Single changes to a nanobody against TraR

The target is the conjugal transfer protein TraR from Micromonosporaceae.

Target sequence: MLSRQDQLDALRAVLEEQFQRQTEELTELTVYSGDPERNGYDPHEIATRIATTRQTLAETTQALQRMAEGTYGRCEECQADIPVERLEIRPQARYCVACQRVRSA

Starting nanobody, numbered sequentially along the chain: QVQLQESGGGLVQAGGSLRLSCAASGSISNILFEGWYRQAPGKEREFVAAILSGGSTYYADSVKGRFTISRDNAKNTVYLQMNSLKPEDTAVYYCAVFDGSPVLKDYWGQGTQVTVSS

Computed backbone of the complex, before any changes:
Amino acid sequence: MLSRQDQLDALRAVLEEQFQRQTEELTELTVYSGDPERNGYDPHEIATRIATTRQTLAETTQALQRMAEGTYGRCEECQADIPVERLEIRPQARYCVACQRVRSA
Amino acid sequence: QVQLQESGGGLVQAGGSLRLSCAASGSISNILFEGWYRQAPGKEREFVAAILSGGSTYYADSVKGRFTISRDNAKNTVYLQMNSLKPEDTAVYYCAVFDGSPVLKDYWGQGTQVTVSS
Repeated sequence: MLSRQDQLDALRAVLEEQFQRQTEELTELTVYSGDPERNGYDPHEIATRIATTRQTLAETTQALQRMAEGTYGRCEECQADIPVERLEIRPQARYCVACQRVRSA
Repeated sequence: QVQLQESGGGLVQAGGSLRLSCAASGSISNILFEGWYRQAPGKEREFVAAILSGGSTYYADSVKGRFTISRDNAKNTVYLQMNSLKPEDTAVYYCAVFDGSPVLKDYWGQGTQVTVSS
């Protein structure tokens, strides 16, 4: 069985791949928004995708920063370990399930 | 308002080296990361390298071991040292700054041409 640290280290590779893909997607969308007639895309749809990609990229970057600081995988509210199963689905997660439910209510 | 100015591009023989610079001016409240991207003729813009505000660096596989990103905080300048250049590195290189405060904003330079001849 992999240790918790080994499982968290594996998630670094996932976040690094997401970072690269998200930055490339953002650059592509930004080019399209500057010349929408050339590409035939709906400007409203492009603007929505840019906003979503920017938010996701910020979350991915901040998760990588938490890894560099040694705090990744720790709930920012209660300091408990975030379950690895939750991080495998949502590598950007900052809160355990309980704290996330309170914040979402 | 942030302005980014790239410099250091040019024509170089395969195997050679270039150092790109990206000087930033203006107010940036909270840098998340700075990076270099490139676009070759007929290709999509692709990630090259990034340096996060905490100093961690990330590289595309195609440039690992050959390119080094670094930052001089005193000069507010980011560098890309490019060694062992190949013809496939020929592209326009763009620097970018991603500021997370209060909402993520990305700032881009106009680009600098790098041409690697065989």

The structures and outcomes described here come from computation, so they are plausible predictions that no experiment has checked.

The first candidate is D106M, in the nanobody's CDR3, and it is predicted to bind more tightly than the starting design. The aspartate forms a salt bridge with the target's R54, which the methionine gives up to lie against the target's L26. Nearby, the binder's F98 trades L26 for the target's R54 and A58, and its L104 picks up Q55, while its Y37 loses touch with the target's T27. An exposed salt bridge is often worth little because water competes for both charges, so covering a leucine may be the better use of this position. D106M becomes the template, the best design so far, on which further changes are made.

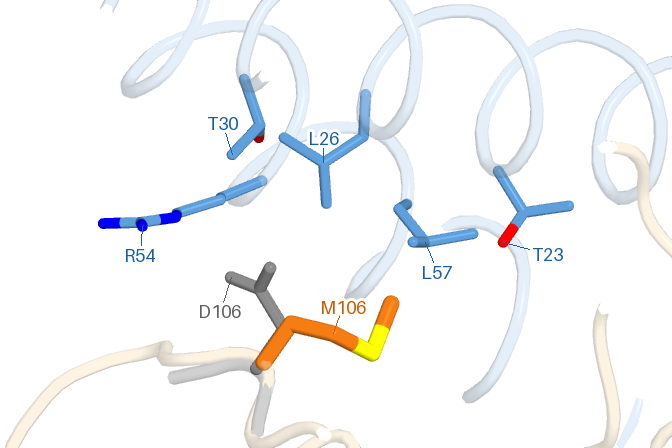
D106M beside the target's T23, L26, T30, R54 and L57, with the old side chain in gray, the new one in orange and target residues in blue. Only one of the repeated predictions is pictured each time, with dashes for its possible hydrogen bonds; only those that persist from model to model count as bonds in the text.

F98G, also in CDR3, scores far below the template. The phenylalanine rests against the target's R54, L57 and A58, whereas glycine keeps no lasting contact. The binder's L104 reaches the target's L57 but lets go of Q55, and its L52 gains the target's F19. These adjustments apparently cannot replace a buried ring, and glycine may also loosen the loop.

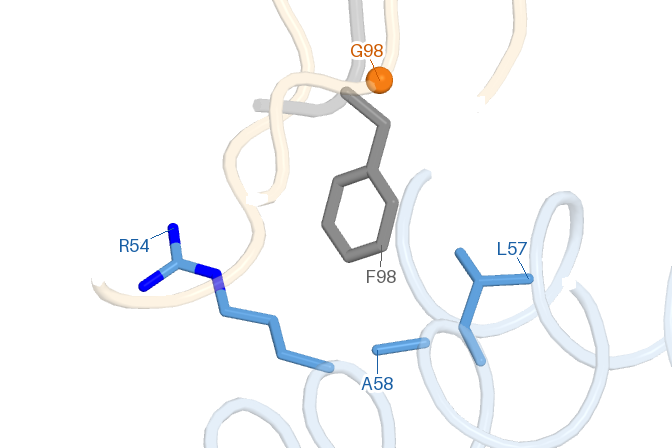
F98G with the target's R54, L57 and A58.

With Y58L, in CDR2, the nanobody is predicted to bind more tightly. The tyrosine touches the target's E16 and L64, and the leucine keeps E16 while exchanging L64 for F19. The binder's L32 also gains a backbone hydrogen bond to the target's Q65. A compact hydrophobic side chain probably fits more easily beside the F19 ring, though the new hydrogen bond may contribute too. The template now carries Y58L+D106M.

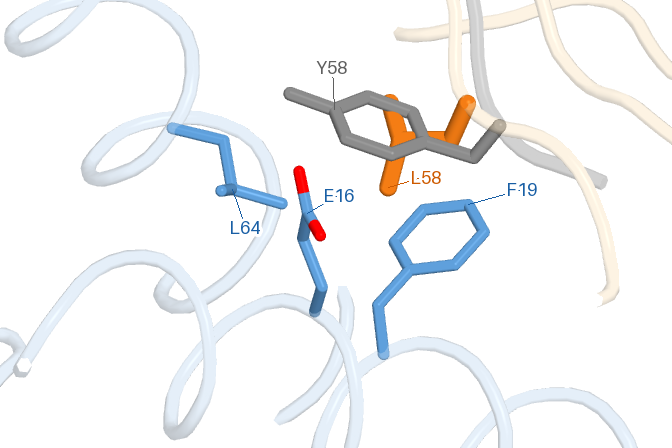
Y58L with the target's E16, F19 and L64.

Next is L52K in CDR2, which is predicted to bind much more weakly. In the template, this leucine sits against the target's L64 and Q65. With lysine, the complex cannot be placed reliably, so there are no new contacts to interpret. One plausible cause is the cost of pushing a charge against a nonpolar part of the helix.

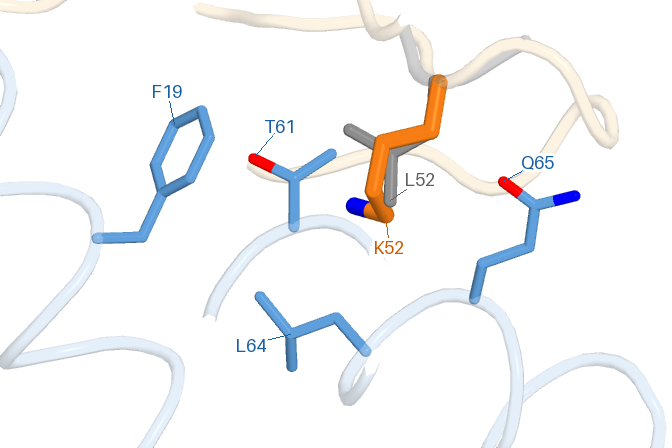
L52K with the target's F19, T61, L64 and Q65.

L104Q, in CDR3, scores about level with the template and is not kept. Like leucine, glutamine lies along the target's R54, Q55 and A58 and makes a backbone hydrogen bond to R54. That bond does not require a particular side chain, and the tolerance for an amide suggests a partly exposed position.

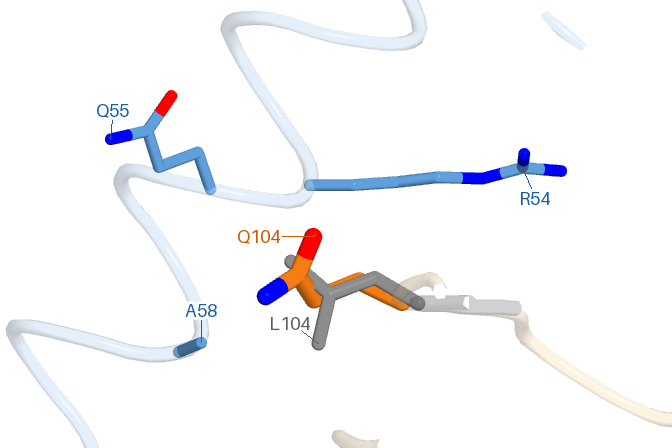
L104Q with the target's R54, Q55 and A58.

For F98W, the prediction is much weaker binding. Tryptophan keeps the target's R54 and L57 and reaches L26, but loses A58. Elsewhere the binder's L32 gains the target's T61 but loses its hydrogen bond to Q65, and the binder's F47 and L104 come away from the target's T23 and Q55, respectively. The larger ring seems to disturb the fit across the interface. Together with the glycine result, this suggests a space with tight limits on size.

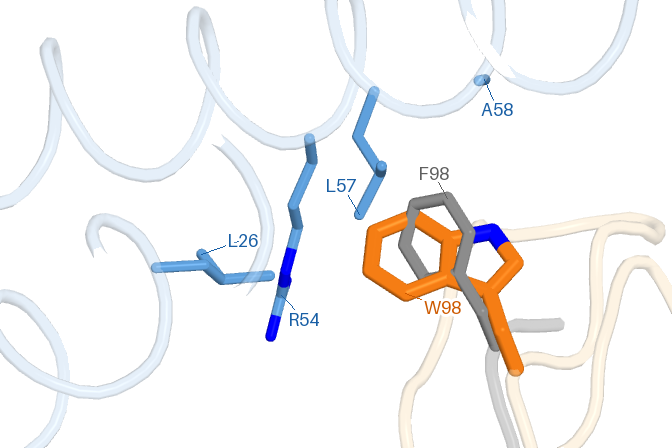
F98W with the target's L26, R54, L57 and A58.

In CDR1, F33S scores below the template. The phenylalanine spans the target's F19 and L57, two hydrophobic residues on separate helices. Serine still touches F19 but falls short of L57, so the likely cost is the loss of that nonpolar bridge.

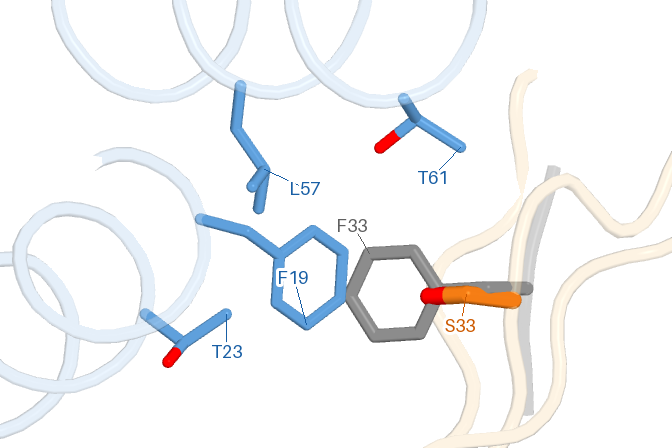
F33S with the target's F19, T23, L57 and T61.

F33K, at the same position, is predicted to bind much more weakly. The lysine loses the target's L57, but it touches F19 and T23, hydrogen bonds to Q20 and T23, and forms a salt bridge with E24. The whole nanobody shifts as well. Its L32 leaves the target's A58 and Q65 for F19, and its Y37 moves its hydrogen bond from the target's T23 to E24. New polar contacts can look attractive, but here they come with a displaced pose and apparently do not repay the lost hydrophobic fit.

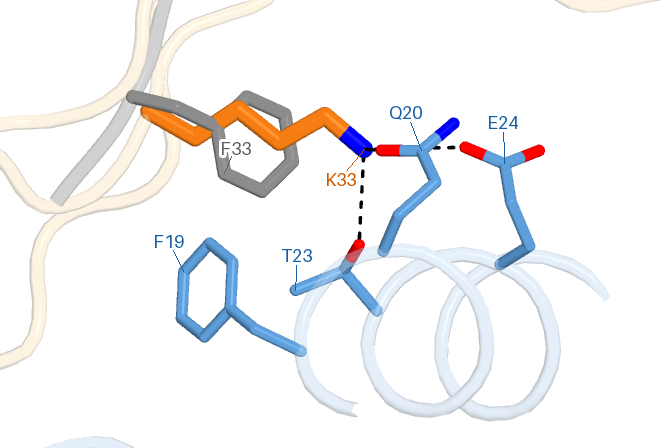
F33K with the target's F19, Q20, T23 and E24, the old binder being superimposed on the new pose.

The neighboring CDR1 change L32F leaves predicted binding essentially unchanged. Phenylalanine keeps the leucine's contact with the target's A58 and the backbone hydrogen bond to Q65, and adds T61 and Q62. Touching more of this fairly polar surface brings no evident benefit, perhaps because the ring stays partly in water. The template keeps its leucine.

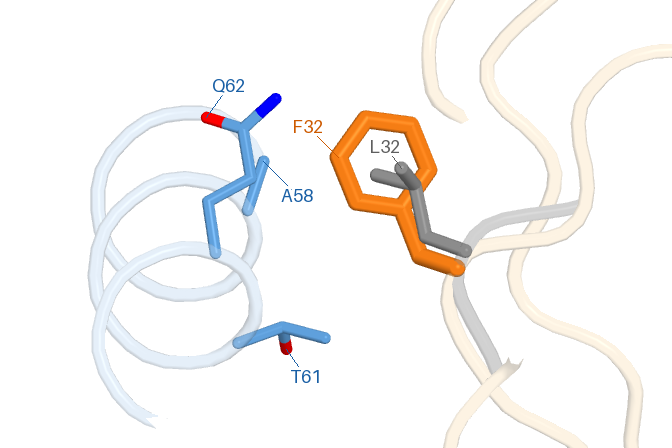
L32F with the target's A58, T61 and Q62.

A50K, in CDR2, falls far below the template. The alanine sits directly against the target's F19, and with lysine no dependable binding arrangement emerges. The explanation has to come from the template's structure, where a long, charged side chain would probably crowd the hydrophobic cluster around F19.

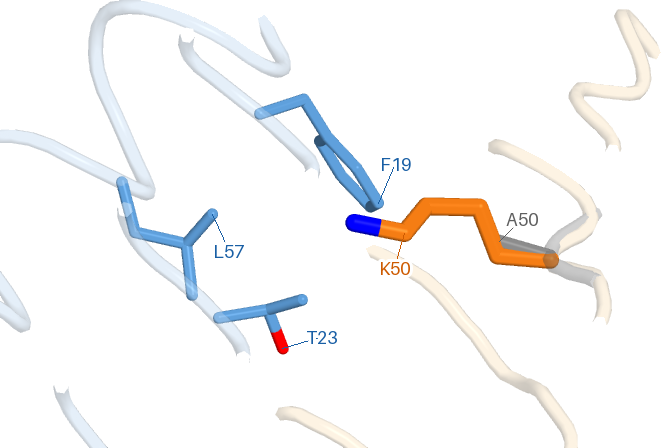
A50K superimposed on the template's pose, with the target's F19, T23 and L57.

Much weaker binding is predicted for F33L. Leucine holds on to the target's F19 but misses L57, while the binder's Y37 regains the target's T27. All three replacements at binder position 33 lose L57, which suggests that the ring's reach and shape matter and that being hydrophobic is not enough. The contacts do not explain why leucine fares worse than serine.

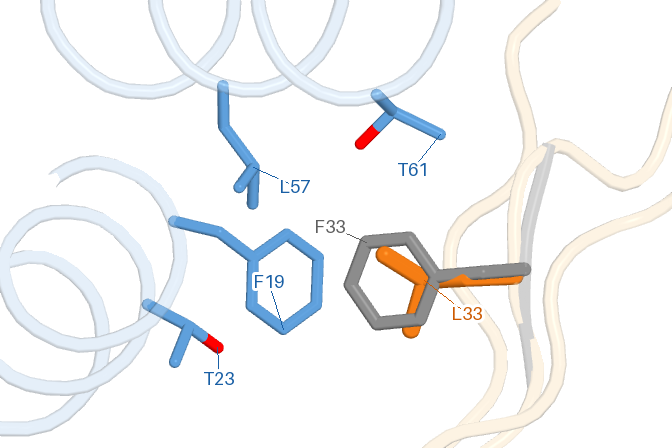
F33L with the target's F19, T23, L57 and T61.

L104F scores about the same as the template, so it is not carried forward. The ring lies against the target's R54, Q55 and A58, just as leucine does, although the backbone hydrogen bond to R54 disappears. Leucine, glutamine and phenylalanine all give similar results here, so neither the side chain's polarity nor that bond appears decisive.

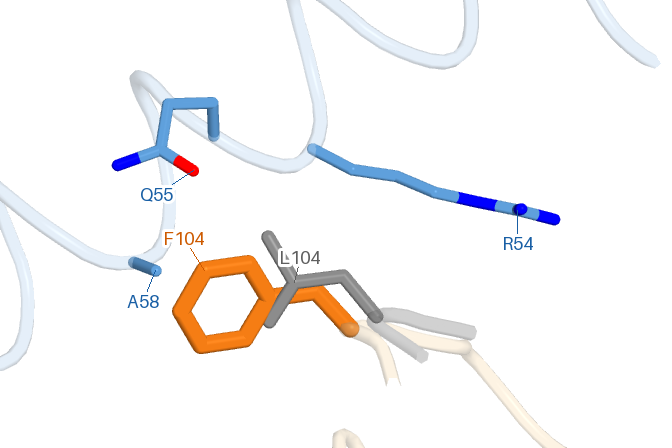
L104F with the target's R54, Q55 and A58.

The F98M candidate is predicted to bind more weakly. Of the phenylalanine's three target partners, methionine retains R54 and loses L57 and A58. The binder's F33 gains the target's T61, and its R45 loses the target's T27. The penalty is smaller than with glycine or tryptophan, as might be expected if a flexible hydrophobic chain partly fills a space best suited to a phenyl ring.

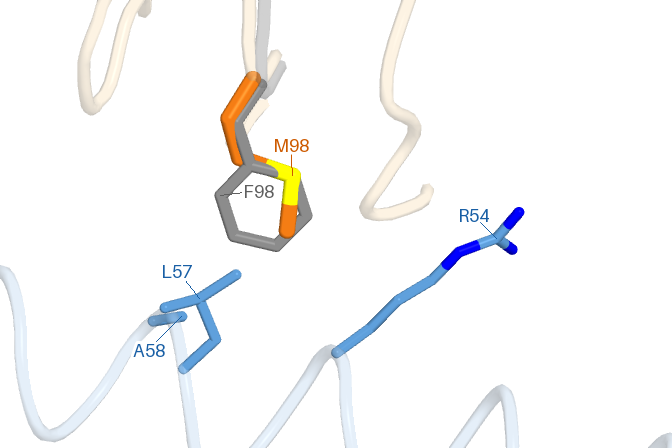
F98M with the target's R54, L57 and A58.

L52N scores far below the template. As with lysine, the prediction settles on no trustworthy complex to compare with the leucine's fit against the target's L64 and Q65. Asparagine is neutral and close to leucine in size, so charge and length alone cannot account for both results. Losing a nonpolar side chain beside L64 is a likely shared cause.

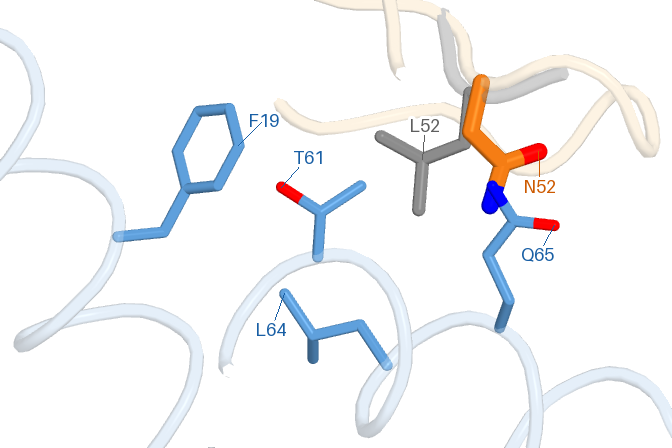
L52N superimposed on the template's pose, with the target's F19, T61, L64 and Q65.

With A50F, predicted binding is weaker. The new ring touches the target's F19, as alanine does, but its neighbors rearrange. The binder's F47 loses the target's F19 and T23 along with its backbone hydrogen bond to E24. Meanwhile the binder's F33 gains the target's T23 and T61, and its Y37 hydrogen bonds to the backbone of T23. The added bulk seems to displace F47, suggesting that alanine is useful because it leaves room for the surrounding rings.

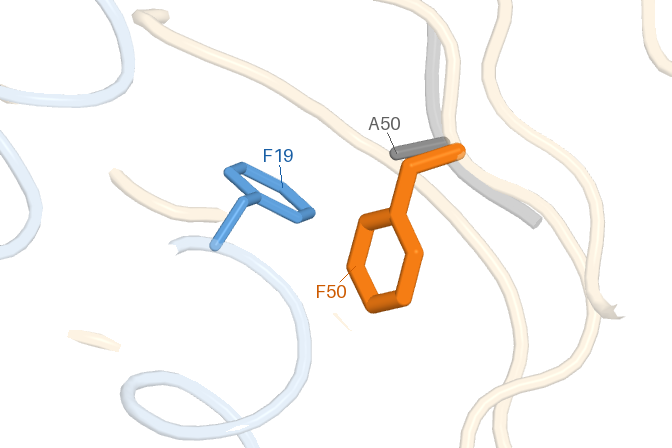
A50F with the target's F19.

L52Y is predicted to bind much more weakly. Tyrosine keeps the target's L64 and adds F19 and T61, but gives up Q65. The binder's L32 loses its hydrogen bond to Q65, its F47 loses the target's T23, and its E44 comes up against the target's E28, which carries the same charge. The large ring probably forces a poorer overall fit, so this position appears sensitive to shape as well as polarity.

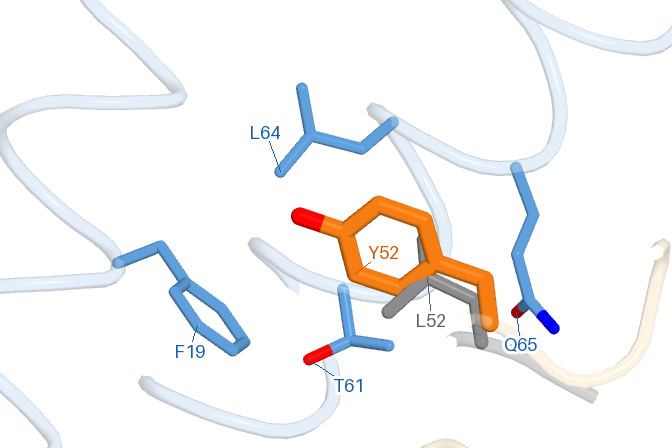
L52Y with the target's F19, T61, L64 and Q65.

The best design overall is Y58L+D106M. It scores far above the starting nanobody, and its interface is predicted with confidence.

Final sequence: QVQLQESGGGLVQAGGSLRLSCAASGSISNILFEGWYRQAPGKEREFVAAILSGGSTLYADSVKGRFTISRDNAKNTVYLQMNSLKPEDTAVYYCAVFDGSPVLKMYWGQGTQVTVSS

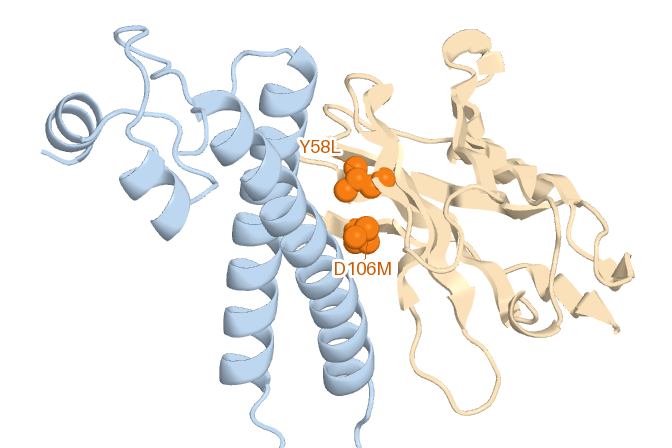
The whole final complex, with the target in pale blue, the binder in pale orange and the side chains of Y58L and D106M as orange spheres.

The predictions favor a binder that covers the target's hydrophobic helical surface, around F19, L26, L57 and L64, with closely fitted nonpolar side chains. On the nanobody, that means phenylalanine at 33 to span the target's F19 and L57, phenylalanine at 98 against R54, L57 and A58, leucine at 52 beside L64, and a small alanine at 50 next to F19. Leucine is preferred over tyrosine at binder position 58, and methionine over aspartate at 106, even at the cost of a salt bridge. Binder positions 32 and 104 accept the alternatives tried without gaining from them. The framework residues Y37, R45, F47 and W108 and the CDR2 residue S53 also meet the target, but their preferences are untested.

The changes to avoid, according to these predictions, are lysine at binder positions 33, 50 or 52, a polar residue at 52, larger side chains at 50, 52 or 98, and smaller ones at 33 or 98. Extra contacts are no reason to accept a change that disturbs the fit of its neighbors.